Client: The target is an archaeal peptidyl-tRNA hydrolase: MNSADDEIKFVVVVRKDLGMGVGKIAGQVGHACSTVVWENPDRVANWFKYGNQKKAILKVQSESELIEIIKKAQAYGIITTIIRDAGKTQIEPNTMTCCGFGPDYSTKLDRLTGHLKLL

The starting nanobody, numbered sequentially along its chain, is: QVQLQESGGGLVQAGGSLRLSCAASRSTDINIDINWYRQPPGMQRELVATITSDGSTNYADSVKGRFTISRDRARNTVYLQMNSLKPEDTGVYYCNAELFVLGGLAIILYWGQGTQVTVSS

Structure prediction before any mutation:
Amino acid sequence: MNSADDEIKFVVVVRKDLGMGVGKIAGQVGHACSTVVWENPDRVANWFKYGNQKKAILKVQSESELIEIIKKAQAYGIITTIIRDAGKTQIEPNTMTCCGFGPDYSTKLDRLTGHLKLL
Amino acid sequence: QVQLQESGGGLVQAGGSLRLSCAASRSTDINIDINWYRQPPGMQRELVATITSDGSTNYADSVKGRFTISRDRARNTVYLQMNSLKPEDTGVYYCNAELFVLGGLAIILYWGQGTQVTVSS
């Protein structure tokens, strides 16, 4: 894998099957972003300095599909941030709603999520 | 952030013992569960043992009575004592940390690089 234009991005994969409203999705994605930054300052530094905090927000249609992506991310050594819901909406408590991957190089992340569609 | 480094793997005859170490870059006393996984040749990673931040332990059925997970709080290190080893215990052993934040609603996964365990007959 070689790219002279490889960029740094953060990918968030959202469970579209849950039927979350746009405000809820935005909040859950926000949790992924703020959590990875707060807990991993050294890892995100280049994403901030050189990557302009680039993000891609993608979707899957099931929990099992998201779990398979999480397993693959572990094999690639990609930071994984799982976000669950408190259950104050119409979905069950502690339901996994989205997962953040990275930040990392786009070529590496595309191996993991390049087949997924944008939200 | 958490960095994990495994050590203590090696070649051992069946019936033997090994102690694996997982050194963490920070304290694991609060909101961090430490897991040992193993990946047998050609297979997916499987959970072997867990020690939670409050000290509770859990084991896969295949290793109960033979493996013991423990924590040295002063050294930020978690151990996996493996006794009565069998050839089927062969694999790469990985240390995994689950960091629970946002009141338990966010989980960050951290992995070590792995240490090889080979059990010969």
């Amino acid at each position: 894998m070689n790219s002279a234009d490889d960029e740094i991005k953060f990918v968030v994969v959202v469970r579209k099957d849950l039927g979350m409203g746009v405000g809820k999705i935005a909040g859950q994605v926000g949790h992924a972003c703020s959590t990875v930054v707060w807990e991993n300052p050294d890892r995100v530094a280049n994403w901030f300095k050189y990557g302009n905090q680039k993000k891609a927000i993608l979707k899957v249609q099931s929990e099992s599909e998201l779990i398979e992506i999480i397993k693959k991310a572990q094999a690639y050594g990609i930071i994984t941030t799982i976000i669950r819901d408190a259950g104050k909406t119409q979905i069950e408590p502690n339901t996994m709603t989205c997962c953040g991957f990275g930040p990392d190089y786009s070529t590496k992340l595309d191996r993991l999520t390049g087949h997924l569609k944008l939200l | 952030q958490v960095q994990l480094q495994e050590s203590g793997g090696g070649l051992v005859q069946a019936g033997g013992s090994l102690r694996l170490s997982c050194a963490a870059s920070r304290s694991t006393d609060i909101n961090i569960d430490i897991n040992w996984y193993r990946q047998p040749p050609g297979m997916q990673r499987e959970l072997v043992a867990t020690i939670t931040s409050d000290g509770s332990t859990n084991y896969a059925d295949s290793v109960k009575g033979r493996f013991t997970i423990s924590r040295d709080r002063a050294r930020n290190t978690v151990y996996l004592q493996m006794n009565s080893l069998k050839p089927e215990d062969t694999g790469v052993y990985y240390c995994n940390a689950e960091l629970f934040v946002l009141g338990g609603l966010a989980i960050i996964l951290y992995w070590g690089q792995g240490t090889q365990v080979t059990v010969s007959s």

Consultant: All structures and changes in binding here are computed, and none is measured.

Client: With threonine 28 to isoleucine and leucine 102 to glycine, is the nanobody a weaker or stronger partner?

Consultant: Far weaker, the prediction says. Position 28, in CDR1, makes no lasting contact either way. Leu102, in CDR3, rests against target His31, and glycine gives that up. Losing this packing may matter, but the two mutations are not separated.

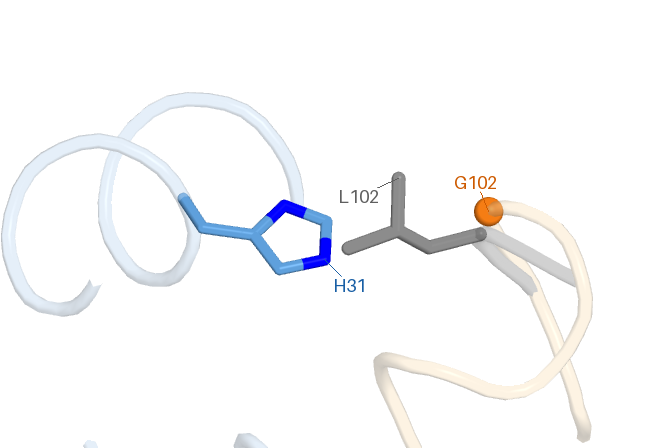
Leucine 102 to glycine near target His31, with the old side chain gray, the new orange and target residues blue. Each close-up shows one of several predicted models, with close polar atoms joined by dashes; the description keeps to bonds found in a majority of the models.

Client: Where does isoleucine 108 to asparagine land relative to the reference, still the starting design?

Consultant: Far below it in predicted binding. Ile108, also in CDR3, lies against target Thr35 and Glu39, whereas the asparagine candidate has no reliable modelled placement. A polar amide probably suits this spot poorly.

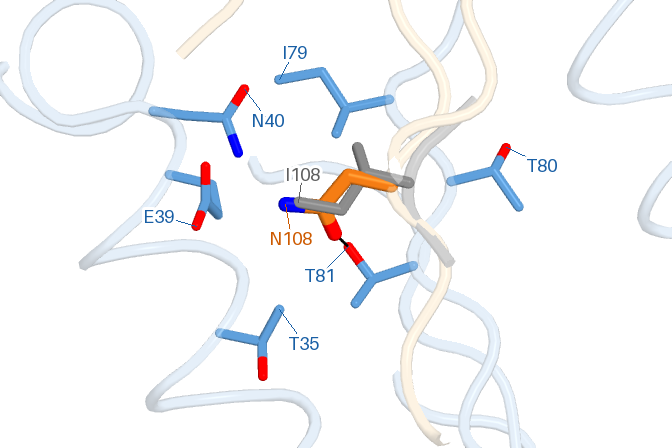
Isoleucine 108 to asparagine, with target Thr35, Glu39 and Thr81.

Client: How do asparagine 96 to glutamine and leucine 109 to phenylalanine affect recognition?

Consultant: Predicted recognition improves, and this candidate becomes the reference. Phe109 keeps the backbone hydrogen bond to target Thr80 and the contact with Ile82, and its larger ring reaches Gln74. The longer Gln96 grazes that same glutamine, where asparagine had no stable contact. Either could contribute.

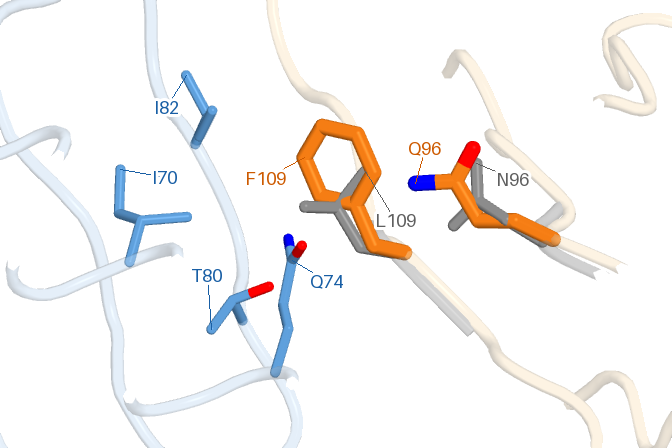
Leucine 109 to phenylalanine and asparagine 96 to glutamine, with target Gln74, Thr80 and Ile82.

Client: Is leucine 105 to tyrosine predicted to bind more strongly?

Consultant: No, it is predicted to bind much more weakly. Leu105 forms a backbone hydrogen bond with target Arg84 and nestles against Arg84 and Ala86. Tyrosine leaves the docking uncertain, so its bulk or its hydroxyl may be hard to accommodate.

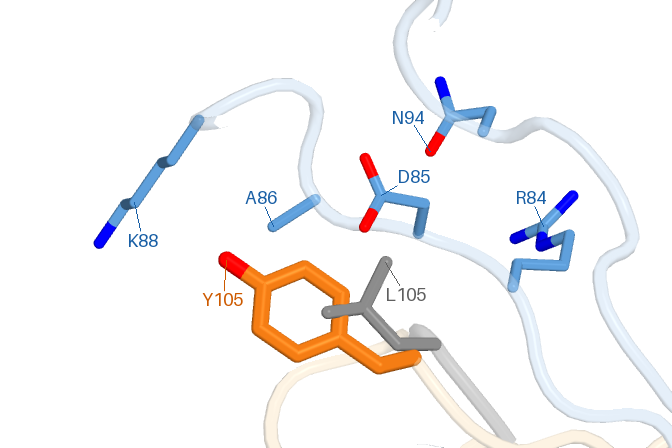
Leucine 105 to tyrosine, with target Arg84, Asp85 and Ala86.

Client: Does leucine 105 to glutamate, with phenylalanine 109 to asparagine, lose or gain affinity?

Consultant: It loses a great deal of predicted affinity, and no dependable complex emerges. Two hydrophobic side chains, one against target Arg84 and Ala86, the other against Gln74 and Ile82, become charged or polar. Shielding such groups from water is costly, a plausible explanation at either site.

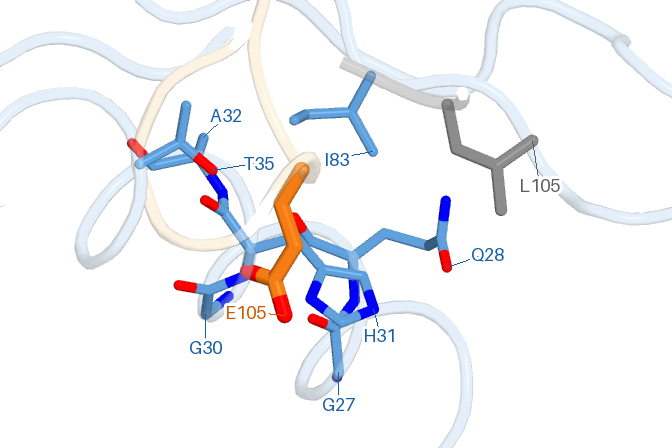
Leucine 105 to glutamate, laid onto the earlier design's pose, with target Gln28, His31 and Ile83.

Client: Do leucine 105 to phenylalanine and isoleucine 108 to valine impair binding?

Consultant: No, predicted binding stays about level, and the reference stands. Phe105 keeps the backbone bond to target Arg84 but now leans on His31. The smaller Val108 retains target Glu39 while losing Thr35 and Thr81, and framework contacts shift too. Since a ring is tolerated at 105 here, tyrosine's trouble may be its hydroxyl.

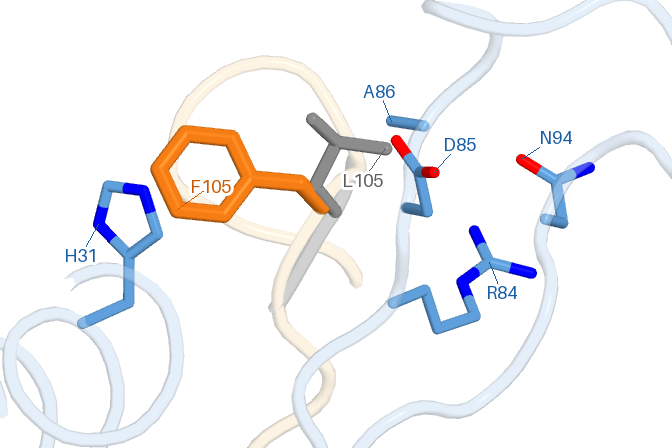
Leucine 105 to phenylalanine, with target His31, Arg84 and Ala86.

Client: Does tyrosine 110 to lysine make a weaker or stronger partner?

Consultant: Stronger, by prediction, so it becomes the reference. Tyr110 hydrogen-bonds to target Asn40 and touches Arg43; lysine bonds to the backbone of Glu39 instead. Positive charge may suit this acidic neighbourhood. The framework also resettles: binder Gln1 loses hydrogen bonds, while binder Tyr37 and Gln44 meet target Gln74 and Ala75.

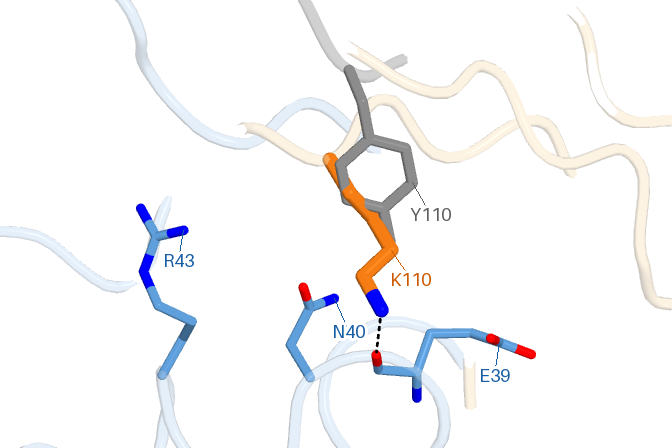
Tyrosine 110 to lysine, with target Glu39, Asn40 and Arg43.

Client: Where does glycine 104 to tyrosine, with phenylalanine 109 to isoleucine, land?

Consultant: Below the reference in the predictions. Tyr104 makes a backbone hydrogen bond to target Arg84, which glycine only brushed, but binder Leu105 stops packing there. Ile109 keeps target Thr80 and exchanges Ile82 for Gln74. Either the lost glycine flexibility or the lost ring could be responsible.

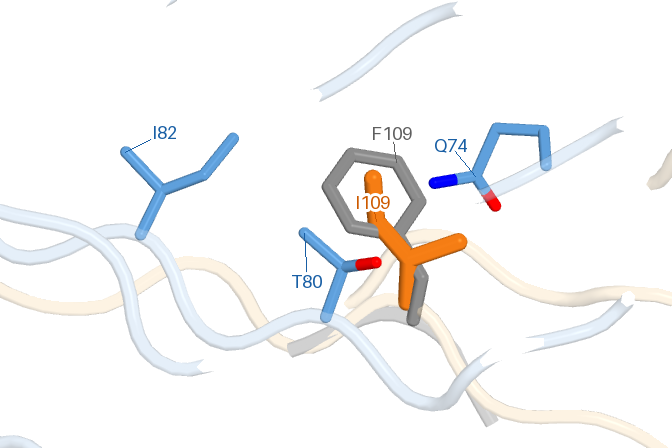
Phenylalanine 109 to isoleucine, with target Gln74, Thr80 and Ile82.

Client: What do leucine 105 to glycine and lysine 110 to tyrosine do to recognition?

Consultant: Predicted recognition suffers badly, with no trustworthy placement. Glycine removes the side chain lying on target Arg84 and Ala86, and tyrosine removes lysine's bond to Glu39. Earlier designs dock with Tyr110, so I suspect mainly the missing leucine.

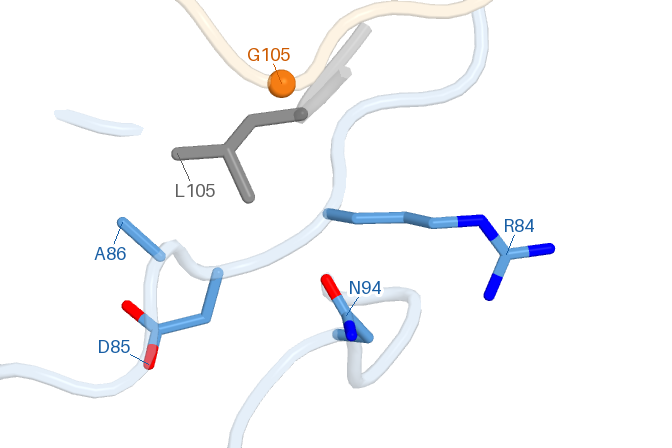
Leucine 105 to glycine, with target Arg84, Ala86 and Asn94.

Client: Is lysine 110 to arginine expected to bind more strongly?

Consultant: No, it is expected to bind more weakly. Arginine keeps the bond to target Glu39's backbone, adds a salt bridge to that residue and hydrogen-bonds to Asn40. Those contacts don't explain the decline, though binder Gln1 and Leu105 lose some packing. Charge alone evidently isn't enough here.

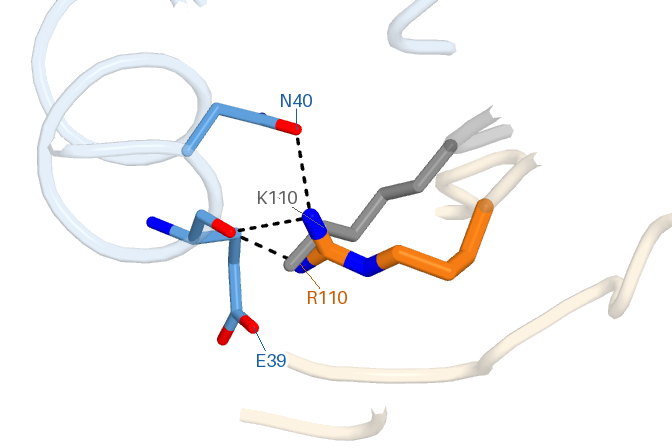
Lysine 110 to arginine, with target Glu39 and Asn40.

Client: Do leucine 99 to phenylalanine and isoleucine 107 to valine lose or gain affinity?

Consultant: Neither, as modelled, so the reference stays. Phe99, in CDR3, lies more fully against target Glu39 than leucine did. Val107 loses contact with target Arg84 but keeps the backbone bond to Ile82, which needs no particular side chain. Small gains and losses may cancel.

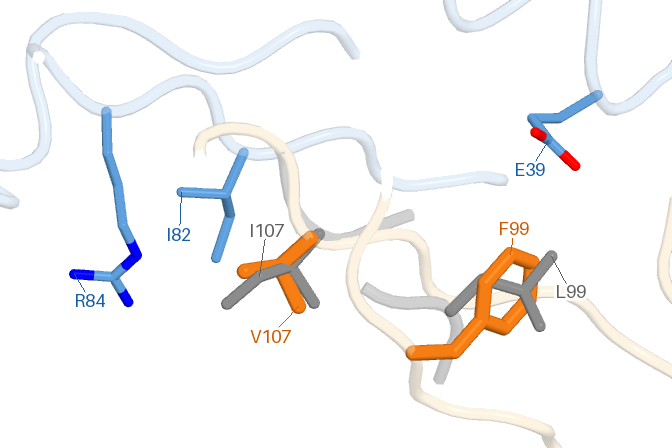
Isoleucine 107 to valine and leucine 99 to phenylalanine, with target Glu39, Ile82 and Arg84.

Client: Do phenylalanine 109 to glutamine and lysine 110 to tyrosine impair binding?

Consultant: Yes, predicted binding is severely impaired. Gln109 keeps the backbone bond to target Thr80, adds another hydrogen bond there and still touches Ile82. Tyr110 returns from target Glu39 to Asn40, undoing an earlier gain. The extra bond probably cannot replace a hydrophobic ring, although both mutations may share the cost.

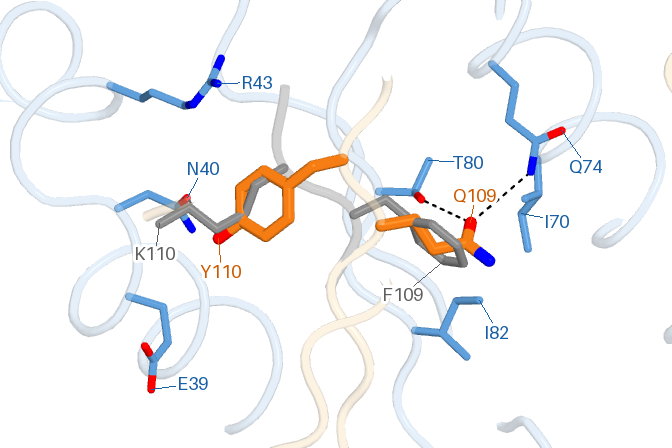
Phenylalanine 109 to glutamine and lysine 110 to tyrosine, with target Asn40, Thr80 and Ile82.

Client: With glutamine 96 to asparagine and isoleucine 108 to leucine, is the partner weaker or stronger?

Consultant: Weaker, in the model. In the current reference Gln96 hydrogen-bonds to target Gln74, which the shorter asparagine scarcely reaches. Leu108 keeps target Glu39 and Thr81 but loses Val36 and Ile79. Both reach and branching may matter.

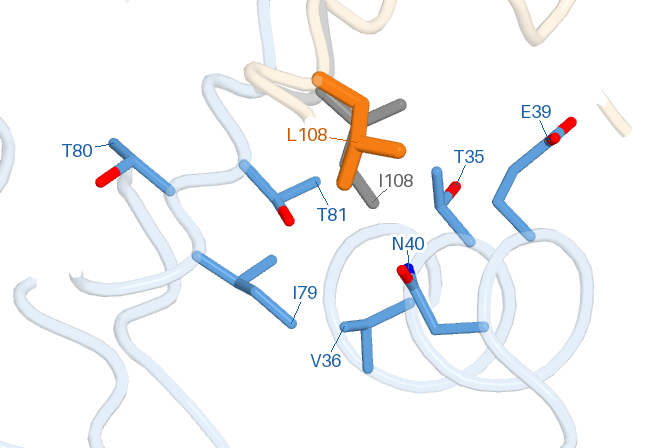
Isoleucine 108 to leucine, with target Val36, Glu39, Ile79 and Thr81.

Client: Where does leucine 99 to lysine, with lysine 110 to threonine, land?

Consultant: Above the reference in predicted binding, and it takes over that role. Leu99 only skims target Glu39, whereas lysine lies along it and forms a salt bridge. Thr110 trades the bond to Glu39's backbone for one to target Asn40. The positive charge may be better placed at 99, though neither mutation is tested alone.

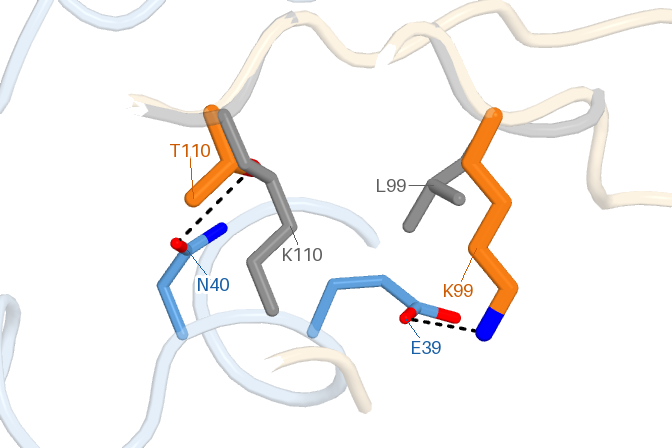
Lysine 110 to threonine and leucine 99 to lysine, with target Glu39 and Asn40.

Client: How do phenylalanine 100 to asparagine and leucine 102 to methionine affect recognition?

Consultant: Predicted recognition is essentially unchanged, and neither is kept. Position 100 has no persistent target contact with either residue. Methionine, hydrophobic like leucine, preserves the packing on target His31.

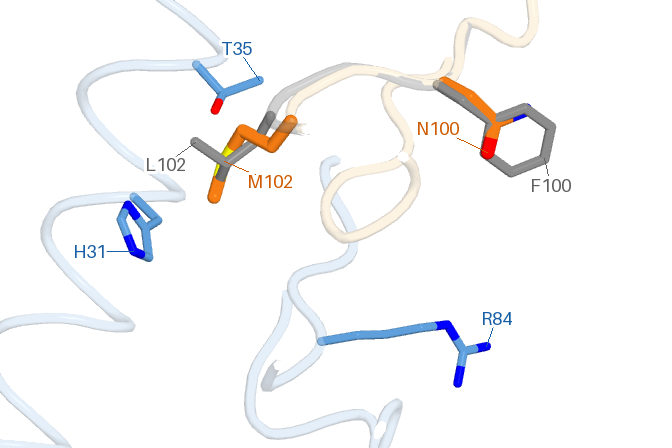
Leucine 102 to methionine and phenylalanine 100 to asparagine, with target His31, Thr35 and Arg84.

Client: Is glycine 104 to proline predicted to bind more strongly?

Consultant: No, predicted binding weakens. In this reference, Gly104's backbone hydrogen-bonds to target Arg84. Proline only brushes Arg84 and Asn94, and binder Leu102 comes away from target His31. Its rigid ring probably reshapes the loop.

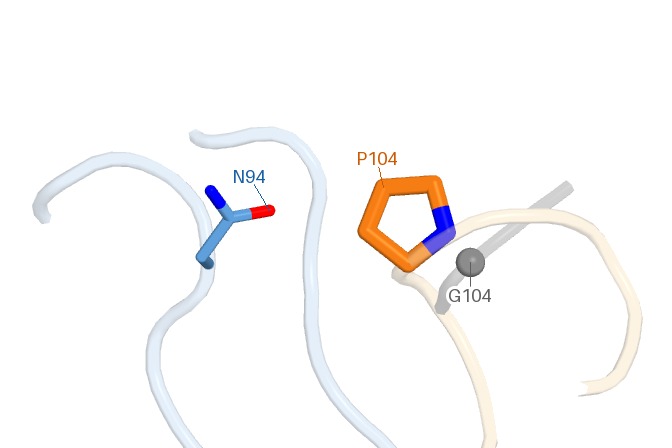
Glycine 104 to proline, with target Asn94.

Client: Which design is best overall?

Consultant: The one carrying asparagine 96 to glutamine, leucine 99 to lysine, leucine 109 to phenylalanine and tyrosine 110 to threonine. It is predicted to bind far better than the start, with a confidently modelled interface: QVQLQESGGGLVQAGGSLRLSCAASRSTDINIDINWYRQPPGMQRELVATITSDGSTNYADSVKGRFTISRDRARNTVYLQMNSLKPEDTGVYYCQAEKFVLGGLAIIFTWGQGTQVTVSS

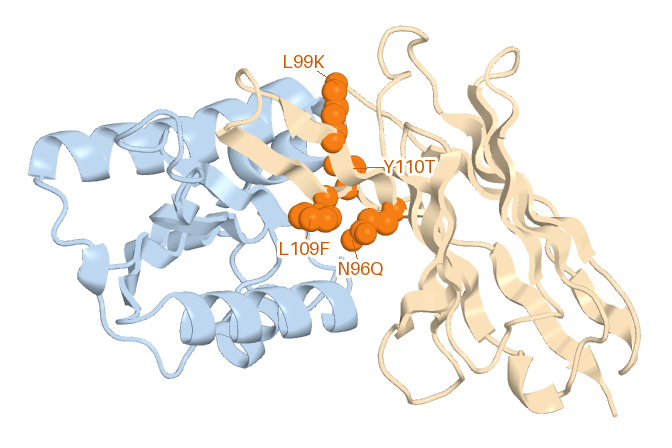
The final complex, target pale blue and binder pale orange, with side chains that differ from the start as orange spheres.

Client: What does this target want from a binder?

Consultant: The predictions favor a CDR3 that pairs with the target's strand, with binder 105, 107 and 109 making backbone bonds to Arg84, Ile82 and Thr80. They favor hydrophobic side chains along it: leucine at 105, isoleucine at 108 between the target's helix and strand, and phenylalanine at 109. Leucine or methionine at 102 covers target His31, and glycine suits 104.

Around that core, they favor Gln96 reaching target Gln74, and Lys99 pairing with target Glu39 alongside Thr110 bonding to Asn40. The binder's Tyr37, Gln44, Arg45 and Trp111 add framework support around target residues 74 to 78.

They argue against polar or charged residues at 105, 108 and 109, tyrosine or glycine at 105, proline at 104 and arginine at 110. An added hydrogen bond or salt bridge does not guarantee better predicted binding, especially when packing is lost.